Editing a nanobody against a bacterial repeat domain

The target is a bacterial repeat domain-containing protein from Myxococcia.

Target sequence: MTAALTLTATGRAGETVSSTPAGLSVPVGTTGSASFAVGTSITLRATNGRSVIWSGVCSSGGAKTPSCTFTLNAASSETANVQ

Starting nanobody, numbered sequentially along the chain: QVQLVESGGGLVQAGGSLRLSCAVSGRGASRLFVGWFRQAPGKEREFVAGISGSGTQIYVADSAKGRFTISRDNAKNSVYLQMDSLKPEDTALYYCAATYRTELEYPNAEENYDYWGQGTQVTVSS

In silico complex, binder last:
């Protein structure tokens, strides 16, 4: 089974937010979606070592962190505000 | 020998819709990552939307989110851009572009695309 992750990247122009495992590489100013196997552990990270305020399926609670890791169990949405 | 041909442009009133088509030919056409770009007079070309060969990865620029939908039909070797709720600001020459690269760090960067069509004009009147 697969589930879609939809990721909207906002904030610092010129940066991209990508997933491990590979499947998404979402430039700031765009929204991307891709499917992953259900149960996949996904880590999101911005380019150039930027910290990010994560909200959605993975939340940093308003804090700026370099990455956010979660398990994808169903169709999910995320917003990454790149600093 | 990848070739891309856009069609479906035209003149439309604000609020209207158009569907652009990108016919893709050449070896491995169904494996290509295809993006739509647009260029208004006097402005730099900008990314609109992109789709992977399988159709499972989709990217849409914020300016088009909620209004434009990218899709593909690999049986017809075609990629489509459905444009709804058109605004005068959408007036531009629209290009489709393609690459065999399977992982794009910057799907919105035109330098990552190796093959380009000649463009189709979209004009949105108020």
């Amino acid at each position: 089974m697969t589930a879609a992750l939809t990721l909207t990247a906002t904030g610092r122009a010129g940066e991209t937010v990508s997933s491990t495992p590979a499947g998404l590489s979402v430039p700031v100013g765009t929204t991307g979606s891709a499917s992953f196997a259900v149960g996949t552990s996904i880590t999101l990270r911005a380019t150039n070592g930027r910290s990010v305020i994560w909200s959605g399926v993975c939340s940093s609670g308003g804090a700026k962190t370099p990455s956010c890791t979660f398990t994808l169990n169903a169709a999910s949405s995320e917003t990454a505000n790149v600093q | 020998q990848v070739q891309l041909v856009e069609s479906g442009g035209g003149l439309v009133q604000a609020g209207g819709s158009l569907r652009l088509s990108c016919a893709v030919s050449g070896r491995g056409a169904s494996r290509l990552f295809v993006g739509w770009f647009r260029q208004a007079p006097g402005k730099e070309r900008e990314f609109v939307a992109g789709i992977s060969g399988s159709g499972t990865q989709i990217y849409v620029a914020d300016s088009a989110k909620g209004r434009f939908t990218i899709s593909r039909d690999n049986a017809k070797n075609s990629v489509y851009l459905q444009m709804d709720s058109l605004k005068p600001e959408d007036t531009a020459l629209y290009y489709c572009a393609a690459t065999y690269r399977t992982e794009l760090e910057y799907p919105n960067a035109e330098e990552n695309y190796d093959y380009w069509g000649q463009g189709t004009q979209v004009t949105v009147s108020s």

All structures and effects described here are computed, not measured in experiments.

What does E103Q do in the nanobody's CDR3? Prediction: binding is essentially unchanged, and the starting design remains the parent sequence. Glutamate and glutamine both only graze the target's A22, so the negative charge seems to matter little at this edge of the interface.

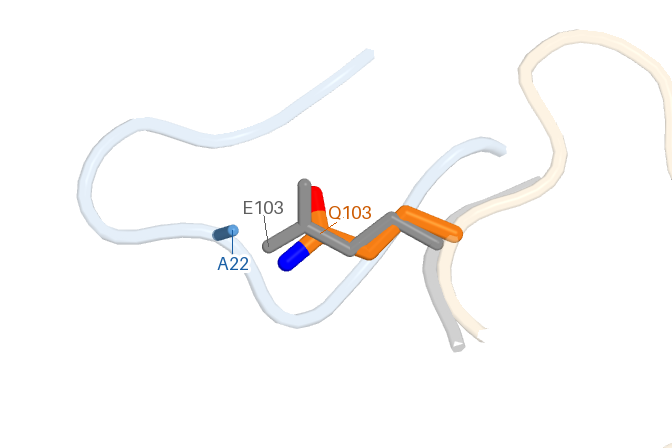
E103Q beside target A22, with the old side chain in gray, the new one in orange and the target's residues in blue. Only one of the repeated predictions is pictured each time, with dashes for its possible hydrogen bonds; the text goes by what most predictions agree on, which may be fewer bonds.

What about N108D, further along CDR3? Prediction: the mutant is far inferior by the score and is dropped. Both side chains rest against the target's P27, so the contacts do not explain the loss. One possibility is that a charge is costly beside a nonpolar proline ring, which offers it no partner.

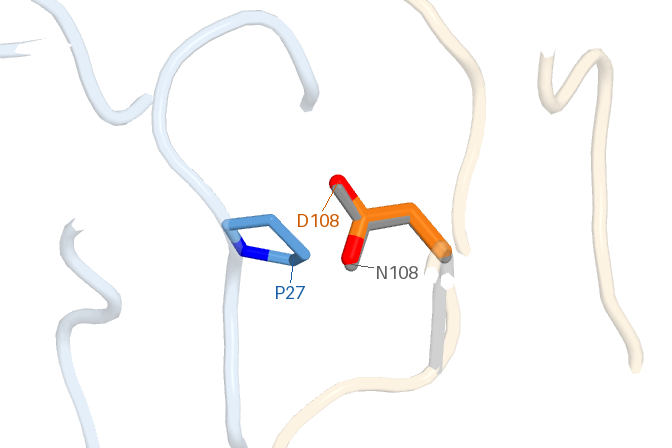
N108D with target P27.

How do Q57T and I58V in CDR2 combine with E105H in CDR3? Prediction: binding improves, and all three edits enter the parent sequence. Position 57 trades a hydrogen bond to the backbone of target G23 for packing against A34. V58 keeps the backbone pairing with target S33, while H105 keeps the backbone hydrogen bond to target S25 but gives up the glutamate's contact with T47. Since the edits arrive together, none can take the credit alone.

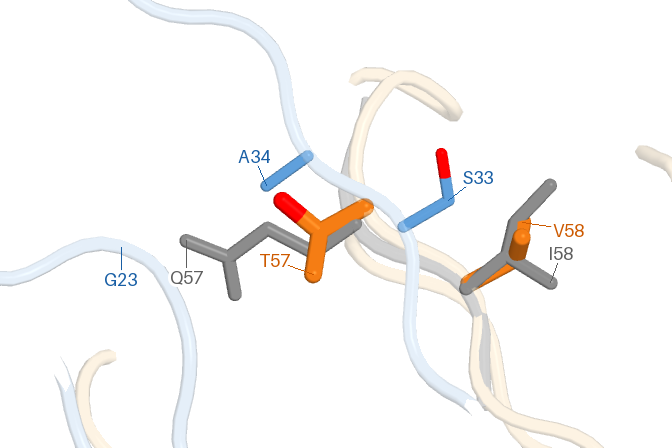
Q57T and I58V with target G23, S33 and A34.

What happens with T57Q, E103I and P107A? Prediction: this set is expected to impair binding severely and is discarded. Q57 regains its hydrogen bond to target G23 and still meets A34, but I103 has no lasting contact. In CDR3, A107 hardly reaches target P27, against which the proline sat, and the nanobody's Y59 loses target L24. The lost packing may outweigh the restored hydrogen bond.

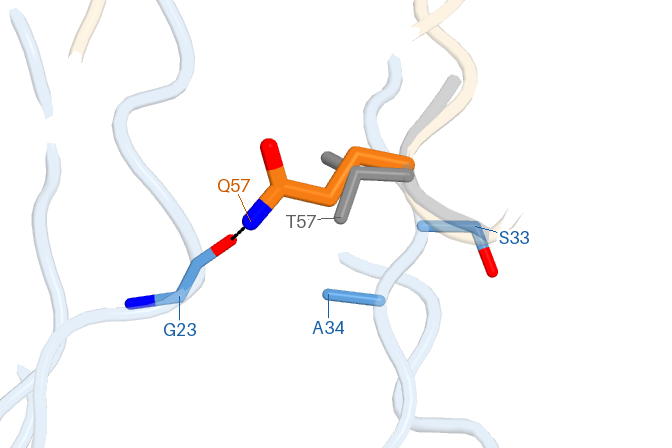
T57Q with target G23, S33 and A34.

How does a mutant with T57I, Y59G and L104Q fare? Prediction: it is far inferior by the score, so the parent sequence stays. No reliable bound arrangement emerges. In the parent sequence, Y59 of CDR2 lies against target L24, S25, V26 and G32 and hydrogen-bonds to the S25 backbone. Glycine removes that whole side chain, making it a likelier cause than the edits to T57, which meets target A34, or L104, which only brushes target S25.

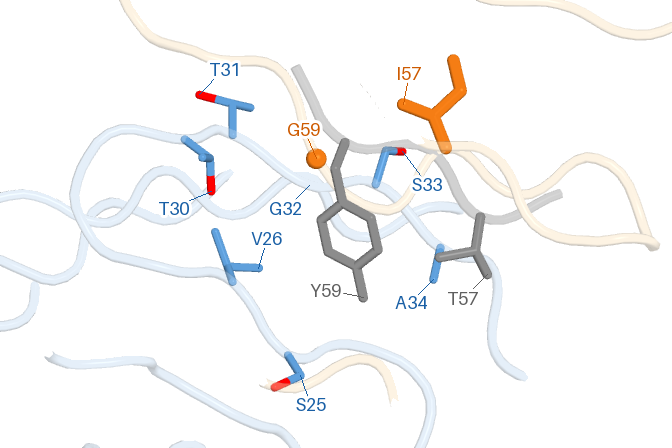
Y59G and T57I, laid onto the earlier design's pose, with target S25, V26 and T30 through A34.

What is the effect of P107Y alone? Prediction: binding is strongly impaired, and the proline stays. Despite its size, tyrosine makes only glancing contact with target S25 and P27. Elsewhere, the nanobody's H105 rearranges its hydrogen bonds, Y59 loses target L24, and framework K65 loses its hydrogen bond to target T31. Proline restricts the backbone, so it may hold CDR3 in shape as well as supply a contact.

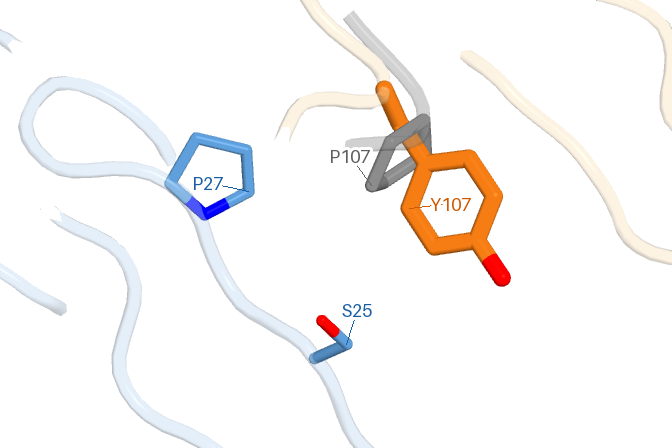
P107Y with target S25 and P27.

What does Y59N do by itself? Prediction: the score falls steeply, and the edit is rejected. The complex cannot be modelled with confidence. Asparagine can form hydrogen bonds, but it is short and lacks the broad ring that spans target L24, S25, V26 and G32. Polarity alone appears insufficient here.

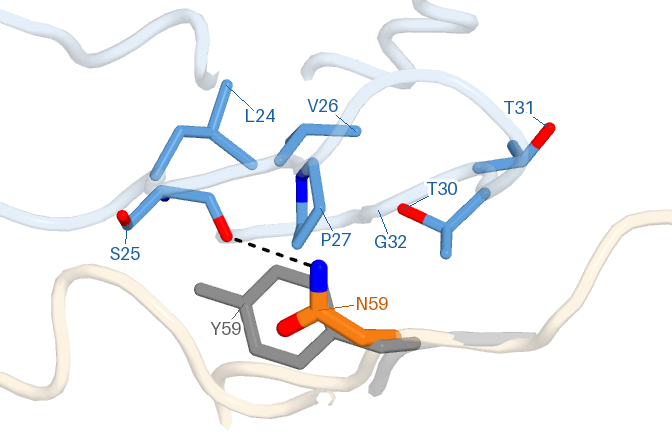
Y59N with target L24 through P27 and T30 through G32.

And the neighbouring CDR2 edits T57V, V58L and Y59R? Prediction: the mutant is far inferior by the score and is not kept. It also lacks a dependable placement on the target, so there are no new contacts to interpret. Arginine puts a flexible, charged chain where a ring lay against uncharged residues, a plausible mismatch, although the other two edits could contribute.

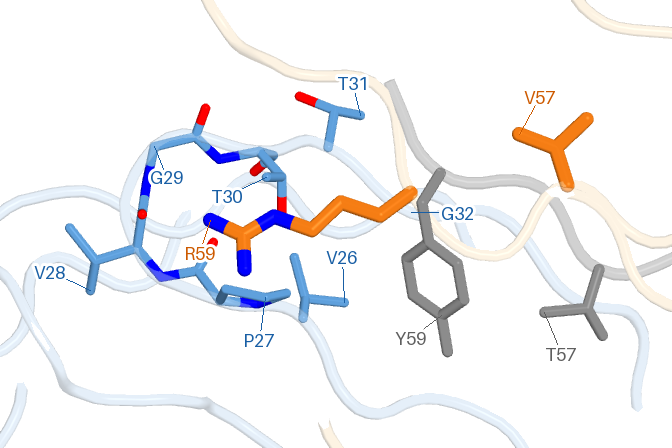
Y59R and T57V, laid onto the earlier design's pose, with target V26 through G32.

Where do T56H, Y59W and H105L lead? Prediction: binding is impaired, and the parent sequence is retained. Position 56 in CDR2 skims target S33, A34 and S35 both before and after. W59 preserves the hydrogen bond to target S25 and the contacts with V26 and G32, but no longer packs against L24 or S25. L105 gains packing on target T16 and T47 and a backbone hydrogen bond to T16, while the nanobody's Y106 bonds to the backbone of target G14. These additions do not rescue the mutant, perhaps because tryptophan fits the tyrosine's site only partly.

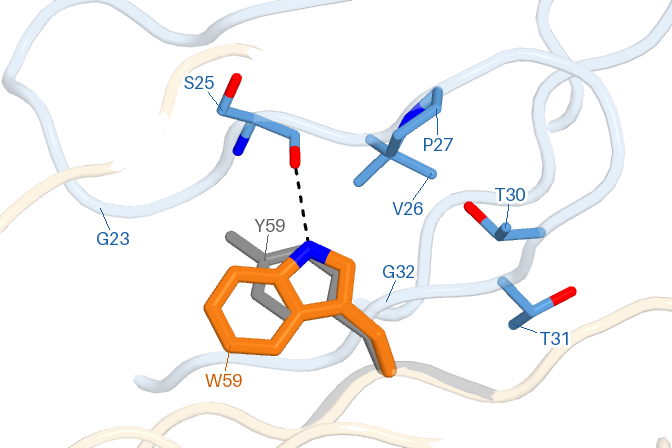
Y59W with target G23, S25 through P27 and T30 through G32.

What comes of H105F? Prediction: the mutant is superior by the score and becomes the parent sequence. The backbone hydrogen bond to target S25 remains, and the phenyl ring now lies against T16, S18, S25 and T47. Serine and threonine are polar, but their carbon atoms offer a surface that a flat, nonpolar ring can cover. That added packing may account for the gain.

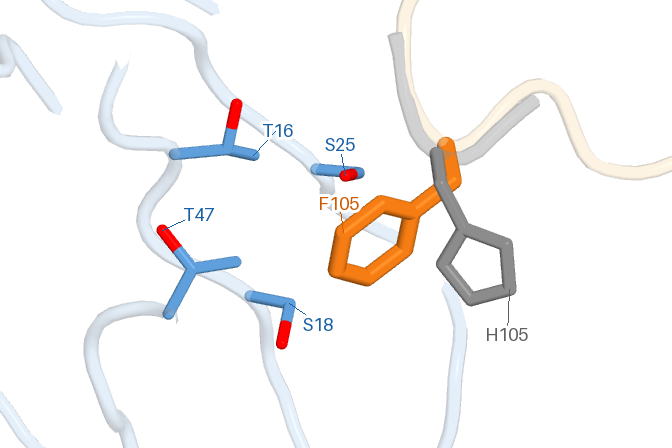
H105F with target T16, S18, S25 and T47.

What if T56V, L104R and P107A are made together? Prediction: they greatly impair binding, and none is carried forward. V56 stays at the fringe, R104 finds no stable partner, and A107 scarcely meets target P27. The nanobody's F105 also loses target T16 and S18, and Y59 loses target L24. This resembles the earlier mutant containing P107A, though neither isolates that edit.

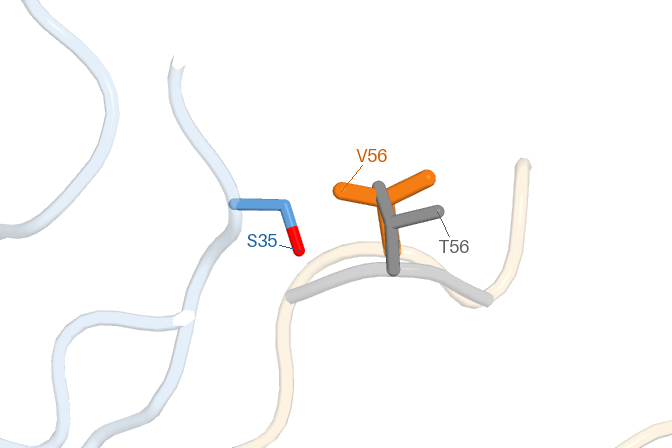
T56V with target S35.

How does Y59L compare with the parent sequence? Prediction: it is far inferior by the score, so tyrosine stays. Leucine touches target V26 and P27 but gives up L24, G32 and both the packing and the hydrogen bond at S25. New hydrogen bonds form from the nanobody's T57, L104 and F105, yet F105 loses most of its packing. Hydrophobicity alone seems not to replace the shape and hydrogen bonding of tyrosine.

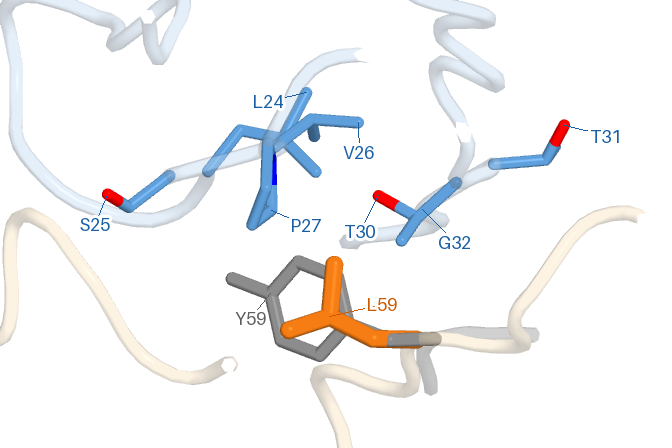
Y59L with target L24 through P27 and T30 through G32.

What does F105P change? Prediction: the edit impairs binding and is set aside. The backbone hydrogen bond to target S25 survives, but the packing against T16, S18, S25 and T47 disappears. Proline's short reach or its constraint on the loop could be responsible.

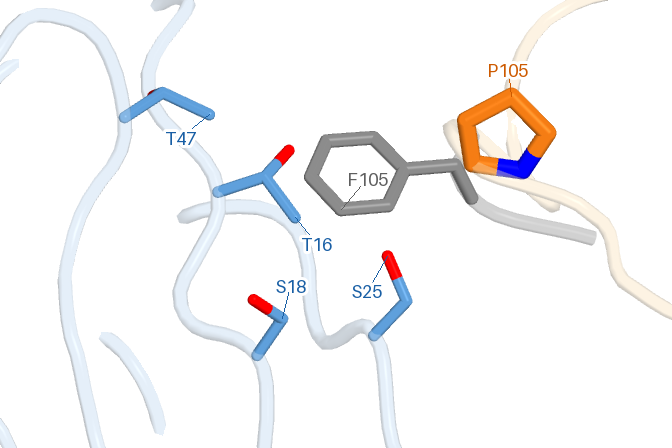
F105P with target T16, S18, S25 and T47.

What follows from L104N, F105D and N108L, all in CDR3? Prediction: the mutant scores far below the parent sequence and is dropped. N104 gains a backbone hydrogen bond to target S25, and L108 reaches T30 as well as P27. D105, however, loses the ring's packing and the backbone hydrogen bond, keeping only faint contact with S25. A short acidic side chain may suit this patch poorly, but its effect is not separated from the others.

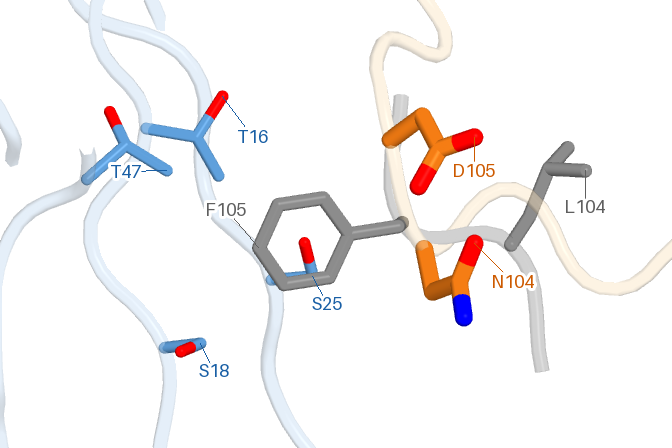
F105D and L104N with target T16, S18, S25 and T47.

How about P107V? Prediction: it is inferior by the score, and the parent sequence stands. Valine still sits against target P27, yet the nanobody's F105 loses its packing on target T16, S18 and S25. This supports the idea that proline helps position the loop, a job that a similarly sized side chain does not take over.

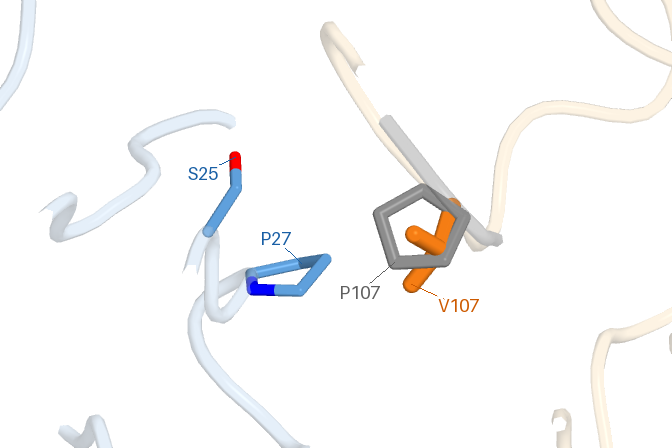
P107V with target S25 and P27.

What is the result of F105K? Prediction: binding is about the same, and F105 is kept. Lysine retains the backbone hydrogen bond to target S25 but none of the ring's packing. The contacts do not explain the tie, which shows that the score does not strictly require an aromatic ring here.

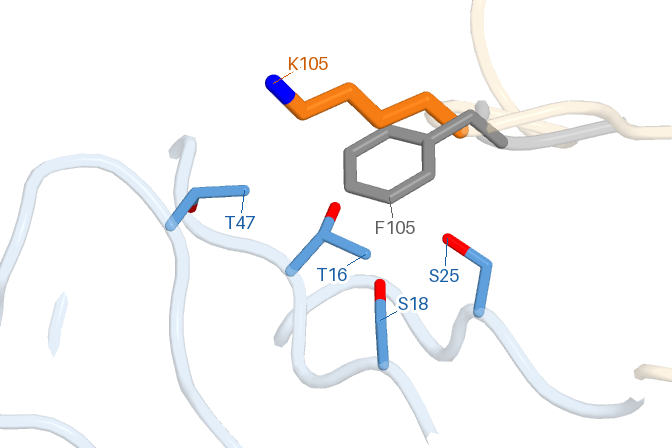
F105K with target T16, S18, S25 and T47.

How do L104N, F105Y and N108H act together? Prediction: binding is heavily impaired, so the edits are left out. N104 has no persistent contact, Y105 keeps only the backbone hydrogen bond to target S25, and H108 still meets target P27. Contact with target T30 passes from the nanobody's framework F47 to Y59. Since lysine gave up the same packing at 105 without a clear penalty, that loss alone is an unconvincing explanation.

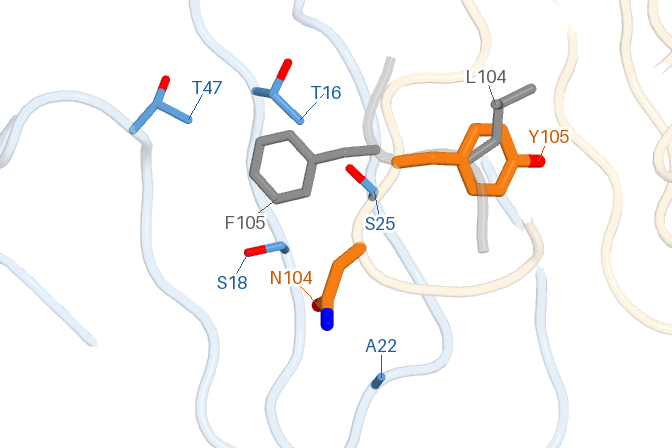
F105Y and L104N with target T16, S18, A22, S25 and T47.

What do T57M, V58L and Y106T produce? Prediction: a mutant far inferior by the score, which is not adopted. M57 lies against target G23 instead of A34, while L58 keeps the backbone pairing with S33. Position 106 has only marginal contact either way. The nanobody's Y59 loses target L24 and F105 loses target T16 and S18, suggesting that the edits disturb how the two loops sit.

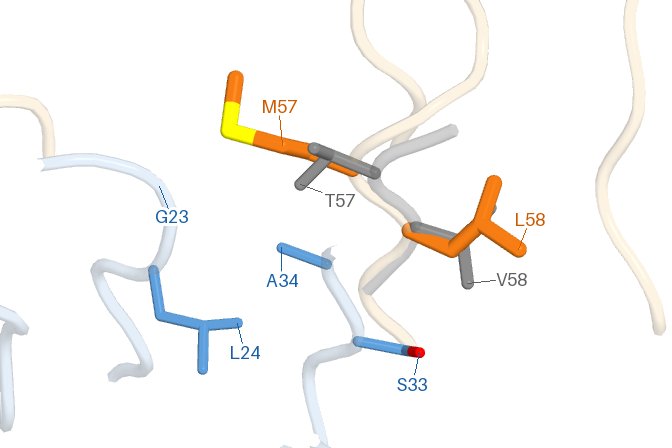
T57M and V58L with target G23, L24, S33 and A34.

What happens with Y59M, E103Q and N108L? Prediction: binding is sharply impaired, and the parent sequence is unchanged. No trustworthy complex is obtained. E103Q was neutral on its own earlier, which points toward the other two edits. Losing the Y59 ring is the leading suspect, given the other mutants at that position.

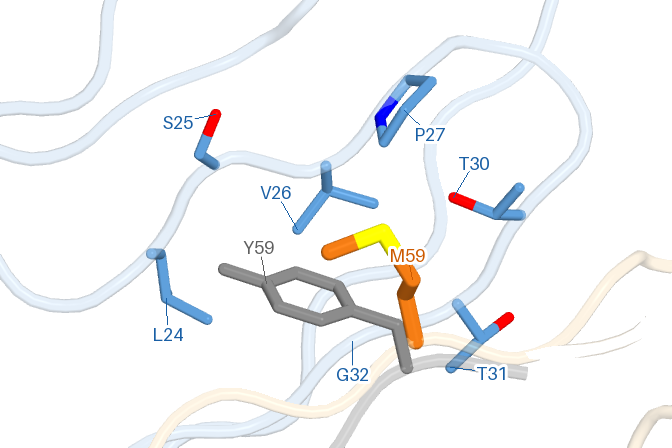
Y59M with target L24 through P27 and T30 through G32.

The best design overall carries Q57T, I58V and E105F, the last reached by way of histidine. It is superior to the starting nanobody by the score, and its interface is predicted with confidence.

Final sequence: QVQLVESGGGLVQAGGSLRLSCAVSGRGASRLFVGWFRQAPGKEREFVAGISGSGTTVYVADSAKGRFTISRDNAKNSVYLQMDSLKPEDTALYYCAATYRTELFYPNAEENYDYWGQGTQVTVSS

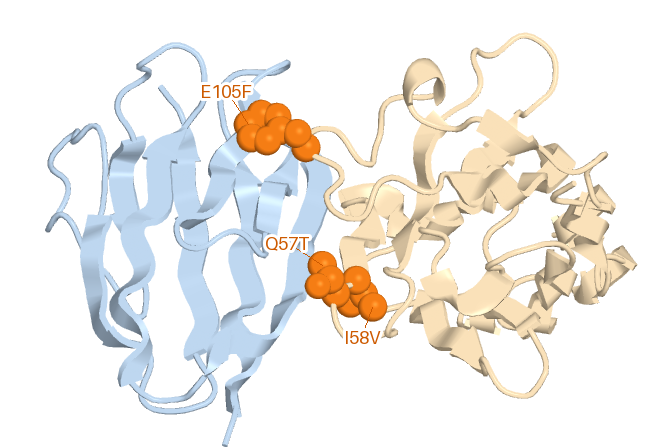
The whole final complex, with the target in pale blue, the nanobody in pale orange and the side chains that differ from the start as orange spheres.

For this target, the predictions favor a binder that pairs with its backbone and covers its small, uncharged side chains. The nanobody's V58, V60 and D62 form backbone hydrogen bonds with target S33, T31 and G29. Framework F47 rests on target T30, and K65 hydrogen-bonds to target T8 and T31, though positions 47, 60, 62 and 65 were never edited. In CDR2, the predictions most clearly favor tyrosine at 59, with both a ring to cover target L24, S25, V26 and G32 and a hydrogen bond to S25. The compact T57 and V58 are favored as part of a combined change.

In CDR3, the predictions favor phenylalanine at 105 over the target's serine and threonine patch, with lysine scoring about as well. Beside target P27, they favor proline at 107 and neutral asparagine at 108, while position 103 tolerates losing its charge. They argue against replacing Y59 or P107, putting proline at 105 or aspartate at 108, and accepting new hydrogen bonds at the expense of the packing around Y59.